An arginine projecting from a helix lies at the center of this site, among other arginines and lysines. The target is an FrmR-family DNA-binding transcriptional regulator from Bacillaceae, and the binder is an antibody Fv. Every structure and every effect on binding described here comes from computational prediction, not measurement.

Target sequence: MKYDDNIKNRMKRIQGQISGVLKMMEEEKDCKDVVTQLSAVKSALDRTSALVVSKNLEACIRQADSDENAEKLINEAVNLLVKSR

Starting Fv: VH: EVQLQESGPSLVKPSQTLSLTCSVTGDSITKKDWSWIRKFPGNKLEYMGYIEEDGYTVYHPSLKSRISITRDTSKNQYYLQLNSVTTEDTATYYCASYLGNVWGAGTTVTVSS VL: DIVLTQSPATLSVTPGDSVSLSCRASQSANLINHWYQQKSHESPRLLIKYASESVSGIPSRFSGSGSGTDFTLSINSVETEDFGMYFCQQQYQDYYTFGGGTKLEIK

Numbering is sequential along each chain. Antibody residues are marked VH or VL, and unmarked residues belong to the target. The central arginine, R13, initially forms salt bridges with VH D33 and VH E52 and hydrogen bonds with VH Y50, VH Y98 and, through its backbone, VL Q91. Each design is compared with the template, the best sequence so far.

The first design makes VH D33E in CDR-H1, where aspartate pairs with R10 and R13, and VH D54E in CDR-H2, where it pairs with R10. Predicted binding is stronger, and this becomes the template. Both glutamates keep those salt bridges, while VH E33 adds packing on N6 and VH E54 packs and pairs with R47. The extra methylene probably extends each carboxylate's reach.

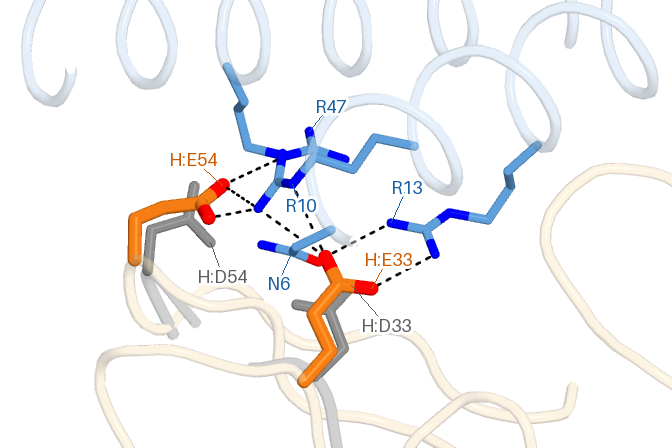
VH D33E and VH D54E near N6, R10, R13 and R47, with old side chains gray, new ones orange and target residues blue. These views use one predicted model apiece and draw its polar contacts as dashes; the text counts only contacts that most of the models share.

In CDR-H2, VH E52Y replaces a glutamate bridging R10, R13 and R47, and VH Y56M replaces a ring lying against R47. The pair is predicted to impair binding severely. No reliable complex emerges, though removing a charge from among arginines is a plausible cause.

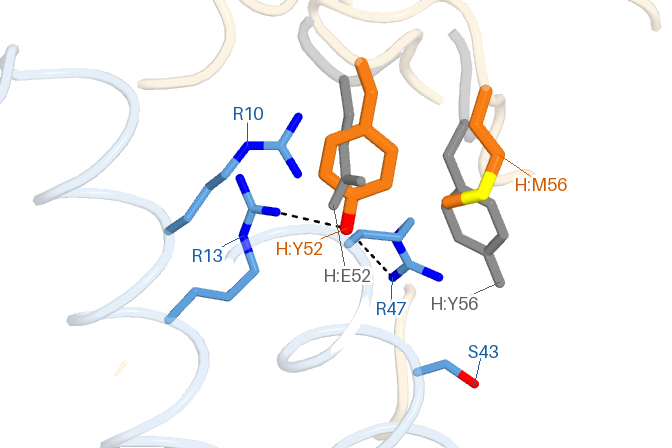
VH E52Y and VH Y56M with R10, R13, S43 and R47.

The next design combines VH Y56H, at that same ring, with VL L31D, at a CDR-L1 position without stable target contact, and VL D94N, which rests on Q17 from CDR-L3. Predicted affinity rises, and all three substitutions enter the template. Histidine still packs on R47, asparagine on Q17, and VL D31 finds no steady partner, so the contacts leave the gain unexplained.

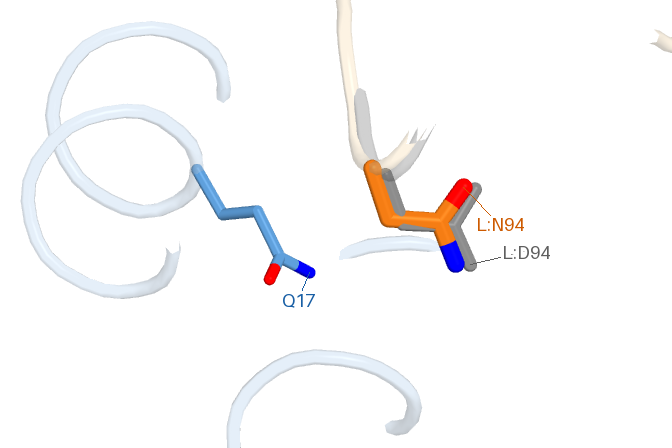
VL D94N beside Q17.

VH L99 in CDR-H3 grazes N9, VL N30 hydrogen-bonds to the G16 backbone, and VL Y50 in CDR-L2 hydrogen-bonds to N9 and packs on K12. With VH L99F, VL N30L and VL Y50A, predicted binding is much weaker. Phenylalanine packs on N9 and leucine on Q15, G16 and S19, but both hydrogen bonds disappear, as does the salt bridge from VL E53 to K12. The added packing apparently cannot replace these polar contacts.

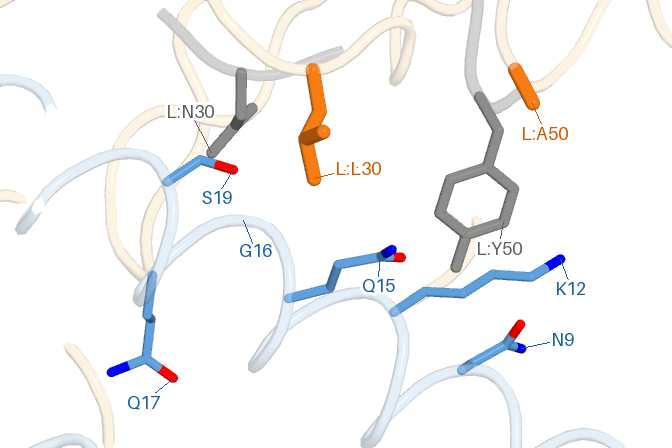
VL N30L and VL Y50A with N9, K12, Q15, G16, Q17 and S19.

VL S28T alters a serine against K23, while VL Y50F removes the hydroxyl that bonds to N9. Together they are computed to be unfavorable. Packing on K23 and K12 persists, leaving the missing N9 hydrogen bond as the likeliest cost.

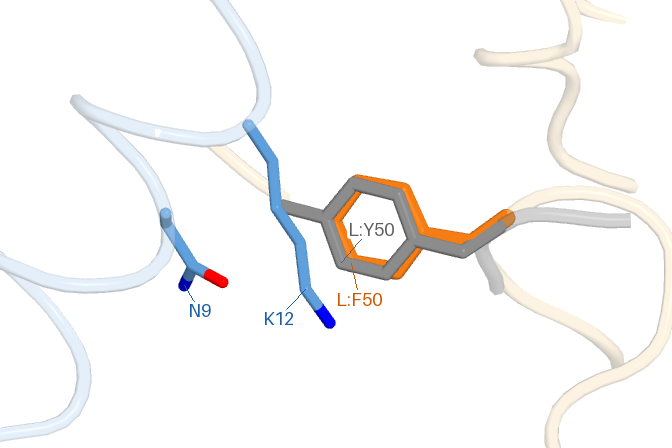
VL Y50F with N9 and K12.

VH E33Q and VH E52W neutralize glutamates that both pair with R10 and R13. Predicted affinity falls sharply. Glutamine only brushes N6 and R10, tryptophan packs on R10, A44 and R47, and VH E53 trades its N6, L51 and K55 contacts for a salt bridge to R10. Bulk seems a poor replacement for charge here.

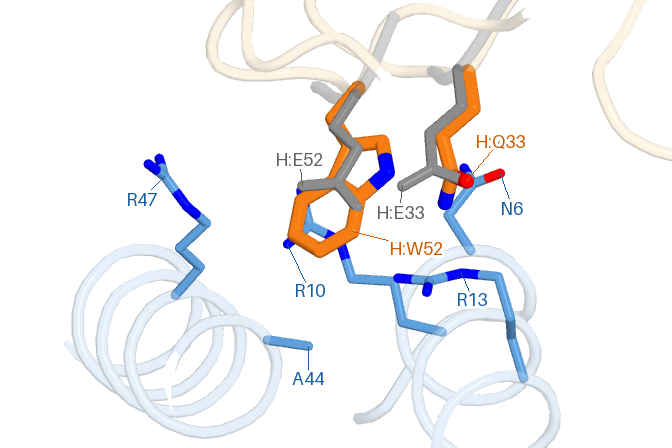
VH E52W and VH E33Q with N6, R10, R13, A44 and R47.

VH Y98I replaces a CDR-H3 tyrosine that packs and hydrogen-bonds with R13, and VL I32Q changes a residue loosely touching K12 and G16. Predicted binding is essentially unchanged, and the template stays. Both new side chains make only marginal contact. New interactions of VH E53 with R10 and VH H56 with R47 may offset the lost hydrogen bond.

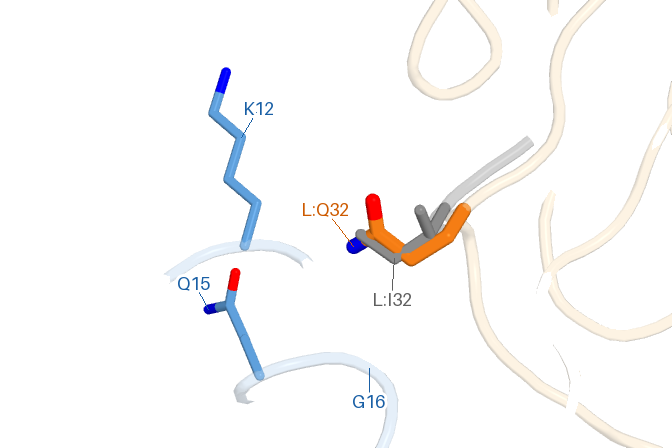
VL I32Q with K12, Q15 and G16.

VH E52Y, at the arginine-bridging glutamate, is now paired with VL Q93G, which removes a CDR-L3 side chain lying on Q37. This is predicted to weaken binding greatly. The Fv has no dependable placement, so the two effects cannot be separated.

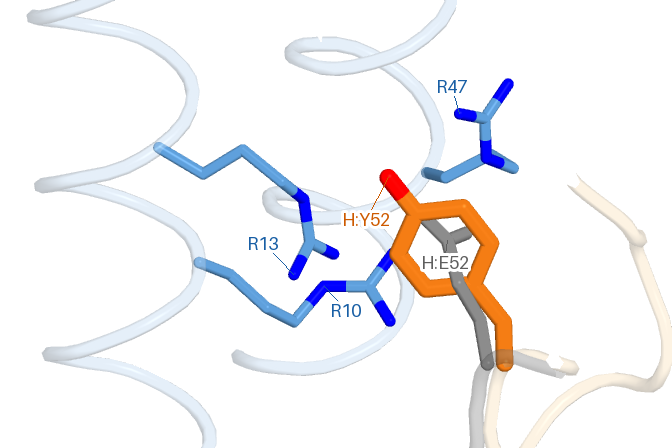
VH E52Y laid onto the earlier design's pose, with R10, R13 and R47.

Another design joins VH E52N and VL Q93G, at the same sites, to VL Q91P, where glutamine packs on R13 and bonds to its backbone. Predicted binding is far weaker, again without a trustworthy structure. Asparagine cannot form salt bridges and proline cannot donate a hydrogen bond, so either could contribute.

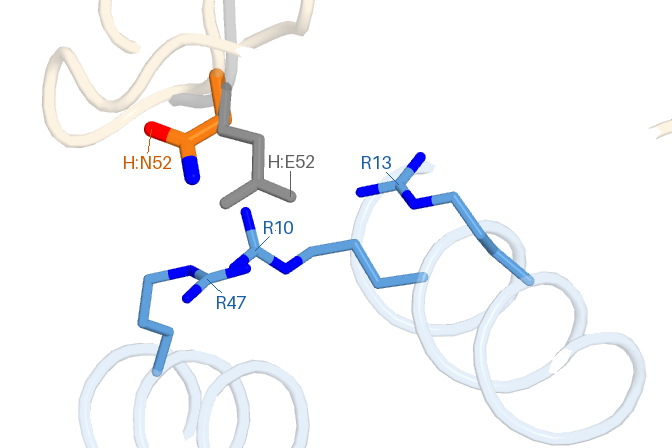
VH E52N laid onto the earlier design's pose, with R10, R13 and R47.

VH I29V changes a residue with no steady target contact, VH E54D shortens the acid spanning R10 and R47, and VH Y98L removes the ring on R13. The combination is computed to be highly unfavorable, and its binding mode is uncertain. Since isoleucine was tolerated at VH 98, suspicion leans toward the shortened acid.

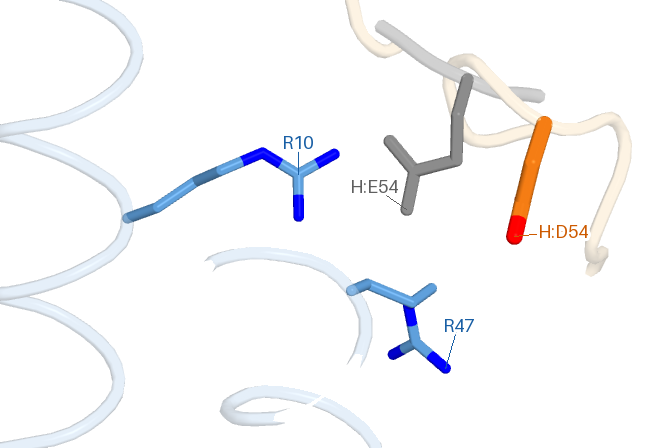
VH E54D with R10 and R47.

VH E53A truncates a glutamate touching N6, L51 and K55, while VL Y50L replaces the tyrosine on N9 and K12. Predicted affinity drops steeply. No credible pose results, perhaps because both chains give up polar anchors at once.

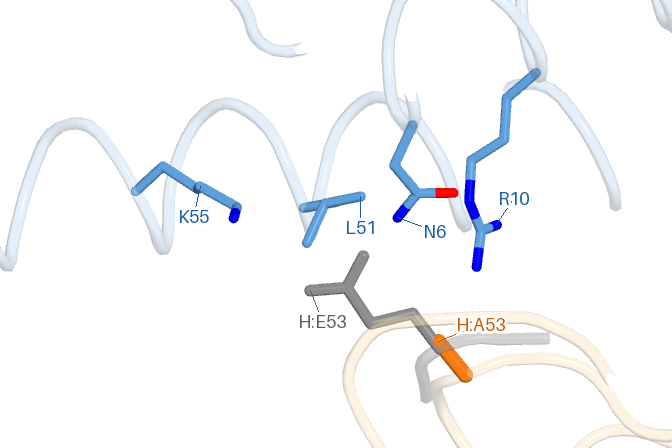
VH E53A with N6, R10, L51 and K55.

VL Y50S, VL Q93L and VL N94S change the residues facing N9 and K12, Q37, and Q17, respectively. They are predicted to impair binding. Leucine extends its packing to G20 and M24, and VL S94 still meets Q17, but VL S50 has no stable contact. A hydroxyl without the ring probably falls short of N9.

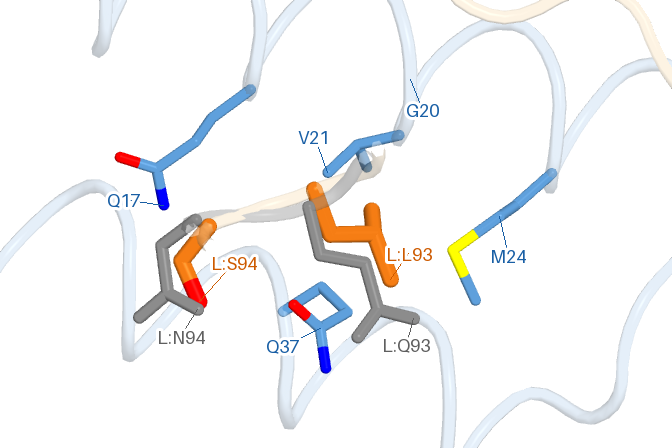
VL Q93L and VL N94S with Q17, G20, V21, M24 and Q37.

VH E54D, at the link between R10 and R47, is next combined with VL Q93G, opposite Q37. Predicted binding is much weaker. Glycine makes a backbone hydrogen bond with G16, but aspartate loses its salt bridges and merely grazes R47, and neighboring VH glutamates lose packing. This supports a need for length at VH 54, although the glycine may share responsibility.

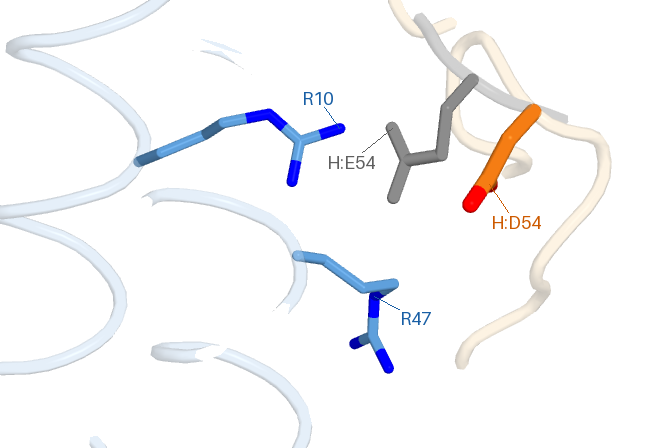
VH E54D with R10 and R47.

VH L99M alters the leucine near N9, VL N30E the asparagine bonded to G16, and VL E53T the glutamate paired with K12. Predicted affinity falls. Methionine packs on N9 and the new glutamate hydrogen-bonds to S19, but threonine has no steady partner. The lost K12 salt bridge and G16 bond likely outweigh these gains.

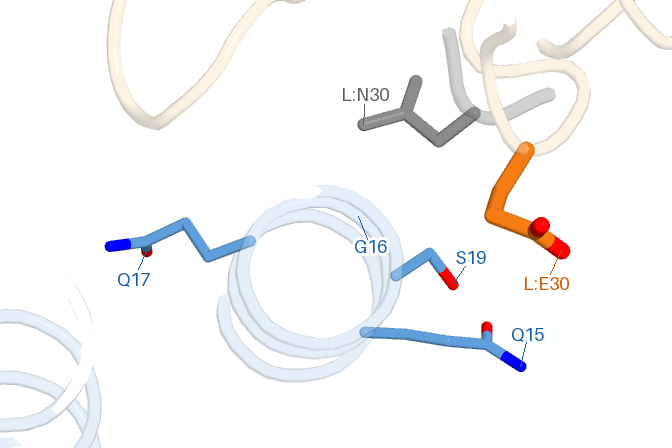
VL N30E with Q15, G16, Q17 and S19.

VH Y98H, VL Y50F and VL N94R replace residues contacting R13, N9 and K12, and Q17, in that order. The set is predicted to weaken binding drastically, and no convincing complex forms. Adding an arginine near this basic surface may compound the loss of the tyrosine hydroxyls.

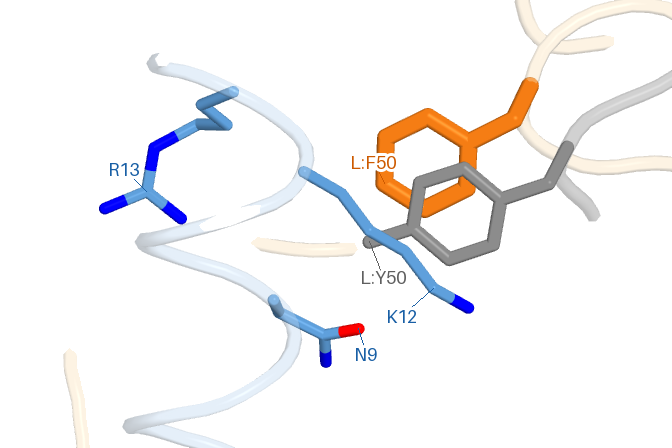
VL Y50F with N9, K12 and R13.

VH E52Y, amid the target's arginines, now accompanies VL N30R, at the asparagine on G16. Predicted binding is far weaker. Tyrosine packs on R10 and R13 and hydrogen-bonds to R13, but this position's salt bridges vanish, along with that between VH E33 and R10. VL R30 packs on Q15 instead of bonding to G16. Aromatic contact again appears unable to replace charge pairing.

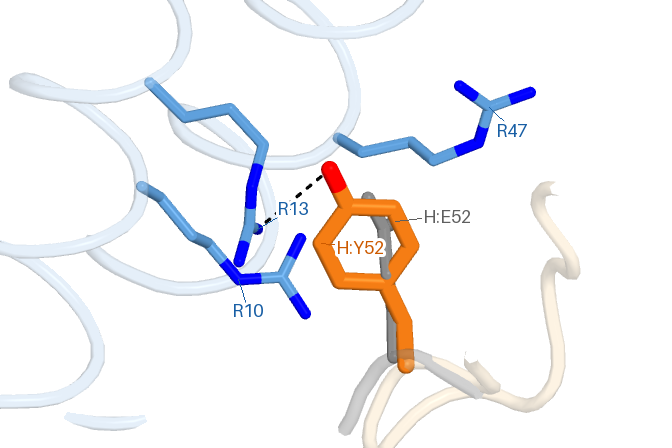
VH E52Y with R10, R13 and R47.

VL Q91N shortens the glutamine bonded to the R13 backbone, and VL Q93L replaces the one on Q37. These substitutions are computed to be unfavorable. Leucine again covers G20, M24 and Q37, but asparagine scarcely reaches R13, and the VL N30 bond to G16 and VL N94 packing on Q17 are lost. The shorter amide may loosen this whole edge.

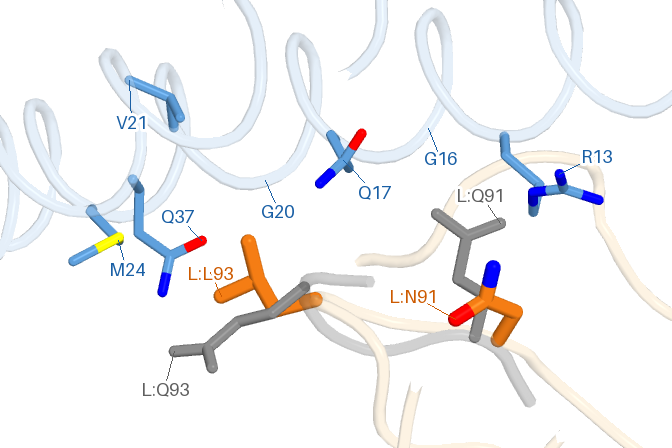
VL Q93L and VL Q91N with R13, G16, Q17, G20, V21, M24 and Q37.

The best design overall carries VH D33E, VH D54E, VH Y56H, VL L31D and VL D94N. Its predicted binding is much stronger than that of the starting Fv, with moderate confidence in the modeled interface.

Final Fv: VH: EVQLQESGPSLVKPSQTLSLTCSVTGDSITKKEWSWIRKFPGNKLEYMGYIEEEGHTVYHPSLKSRISITRDTSKNQYYLQLNSVTTEDTATYYCASYLGNVWGAGTTVTVSS VL: DIVLTQSPATLSVTPGDSVSLSCRASQSANDINHWYQQKSHESPRLLIKYASESVSGIPSRFSGSGSGTDFTLSINSVETEDFGMYFCQQQYQNYYTFGGGTKLEIK

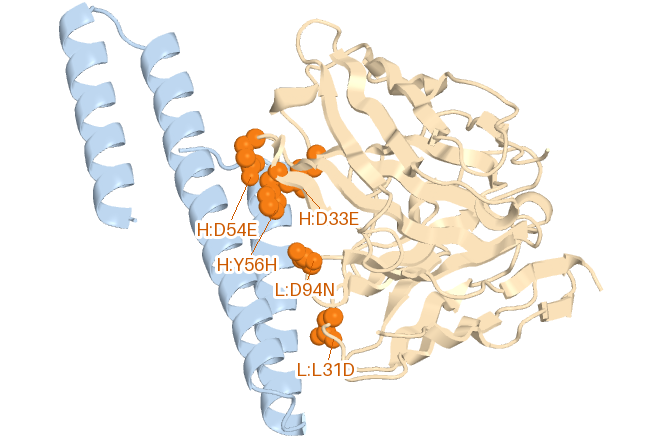
The final complex, with the target pale blue, the Fv pale orange and side chains that differ from the start as orange spheres.

Because substitutions were always combined, individual preferences remain inferences. The predictions chiefly favor long acidic side chains against R10, R13 and R47: glutamates at VH 33, 52 and 54, with VH E53 reaching N6 and K55. Around this core, they favor tyrosine at VL 50 for N9 and K12, glutamate at VL 53 for K12, and amides at VL 30 and 91 for the exposed helix backbone. VL Q93 is best retained against Q37, while VH H56 and VL N94 are compatible with R47 and Q17. VH 98 seems more tolerant, at least of isoleucine. The predictions disfavor neutralizing or shortening the VH glutamates, introducing arginine into the VL loops, and trading salt bridges or hydrogen bonds for extra hydrophobic packing.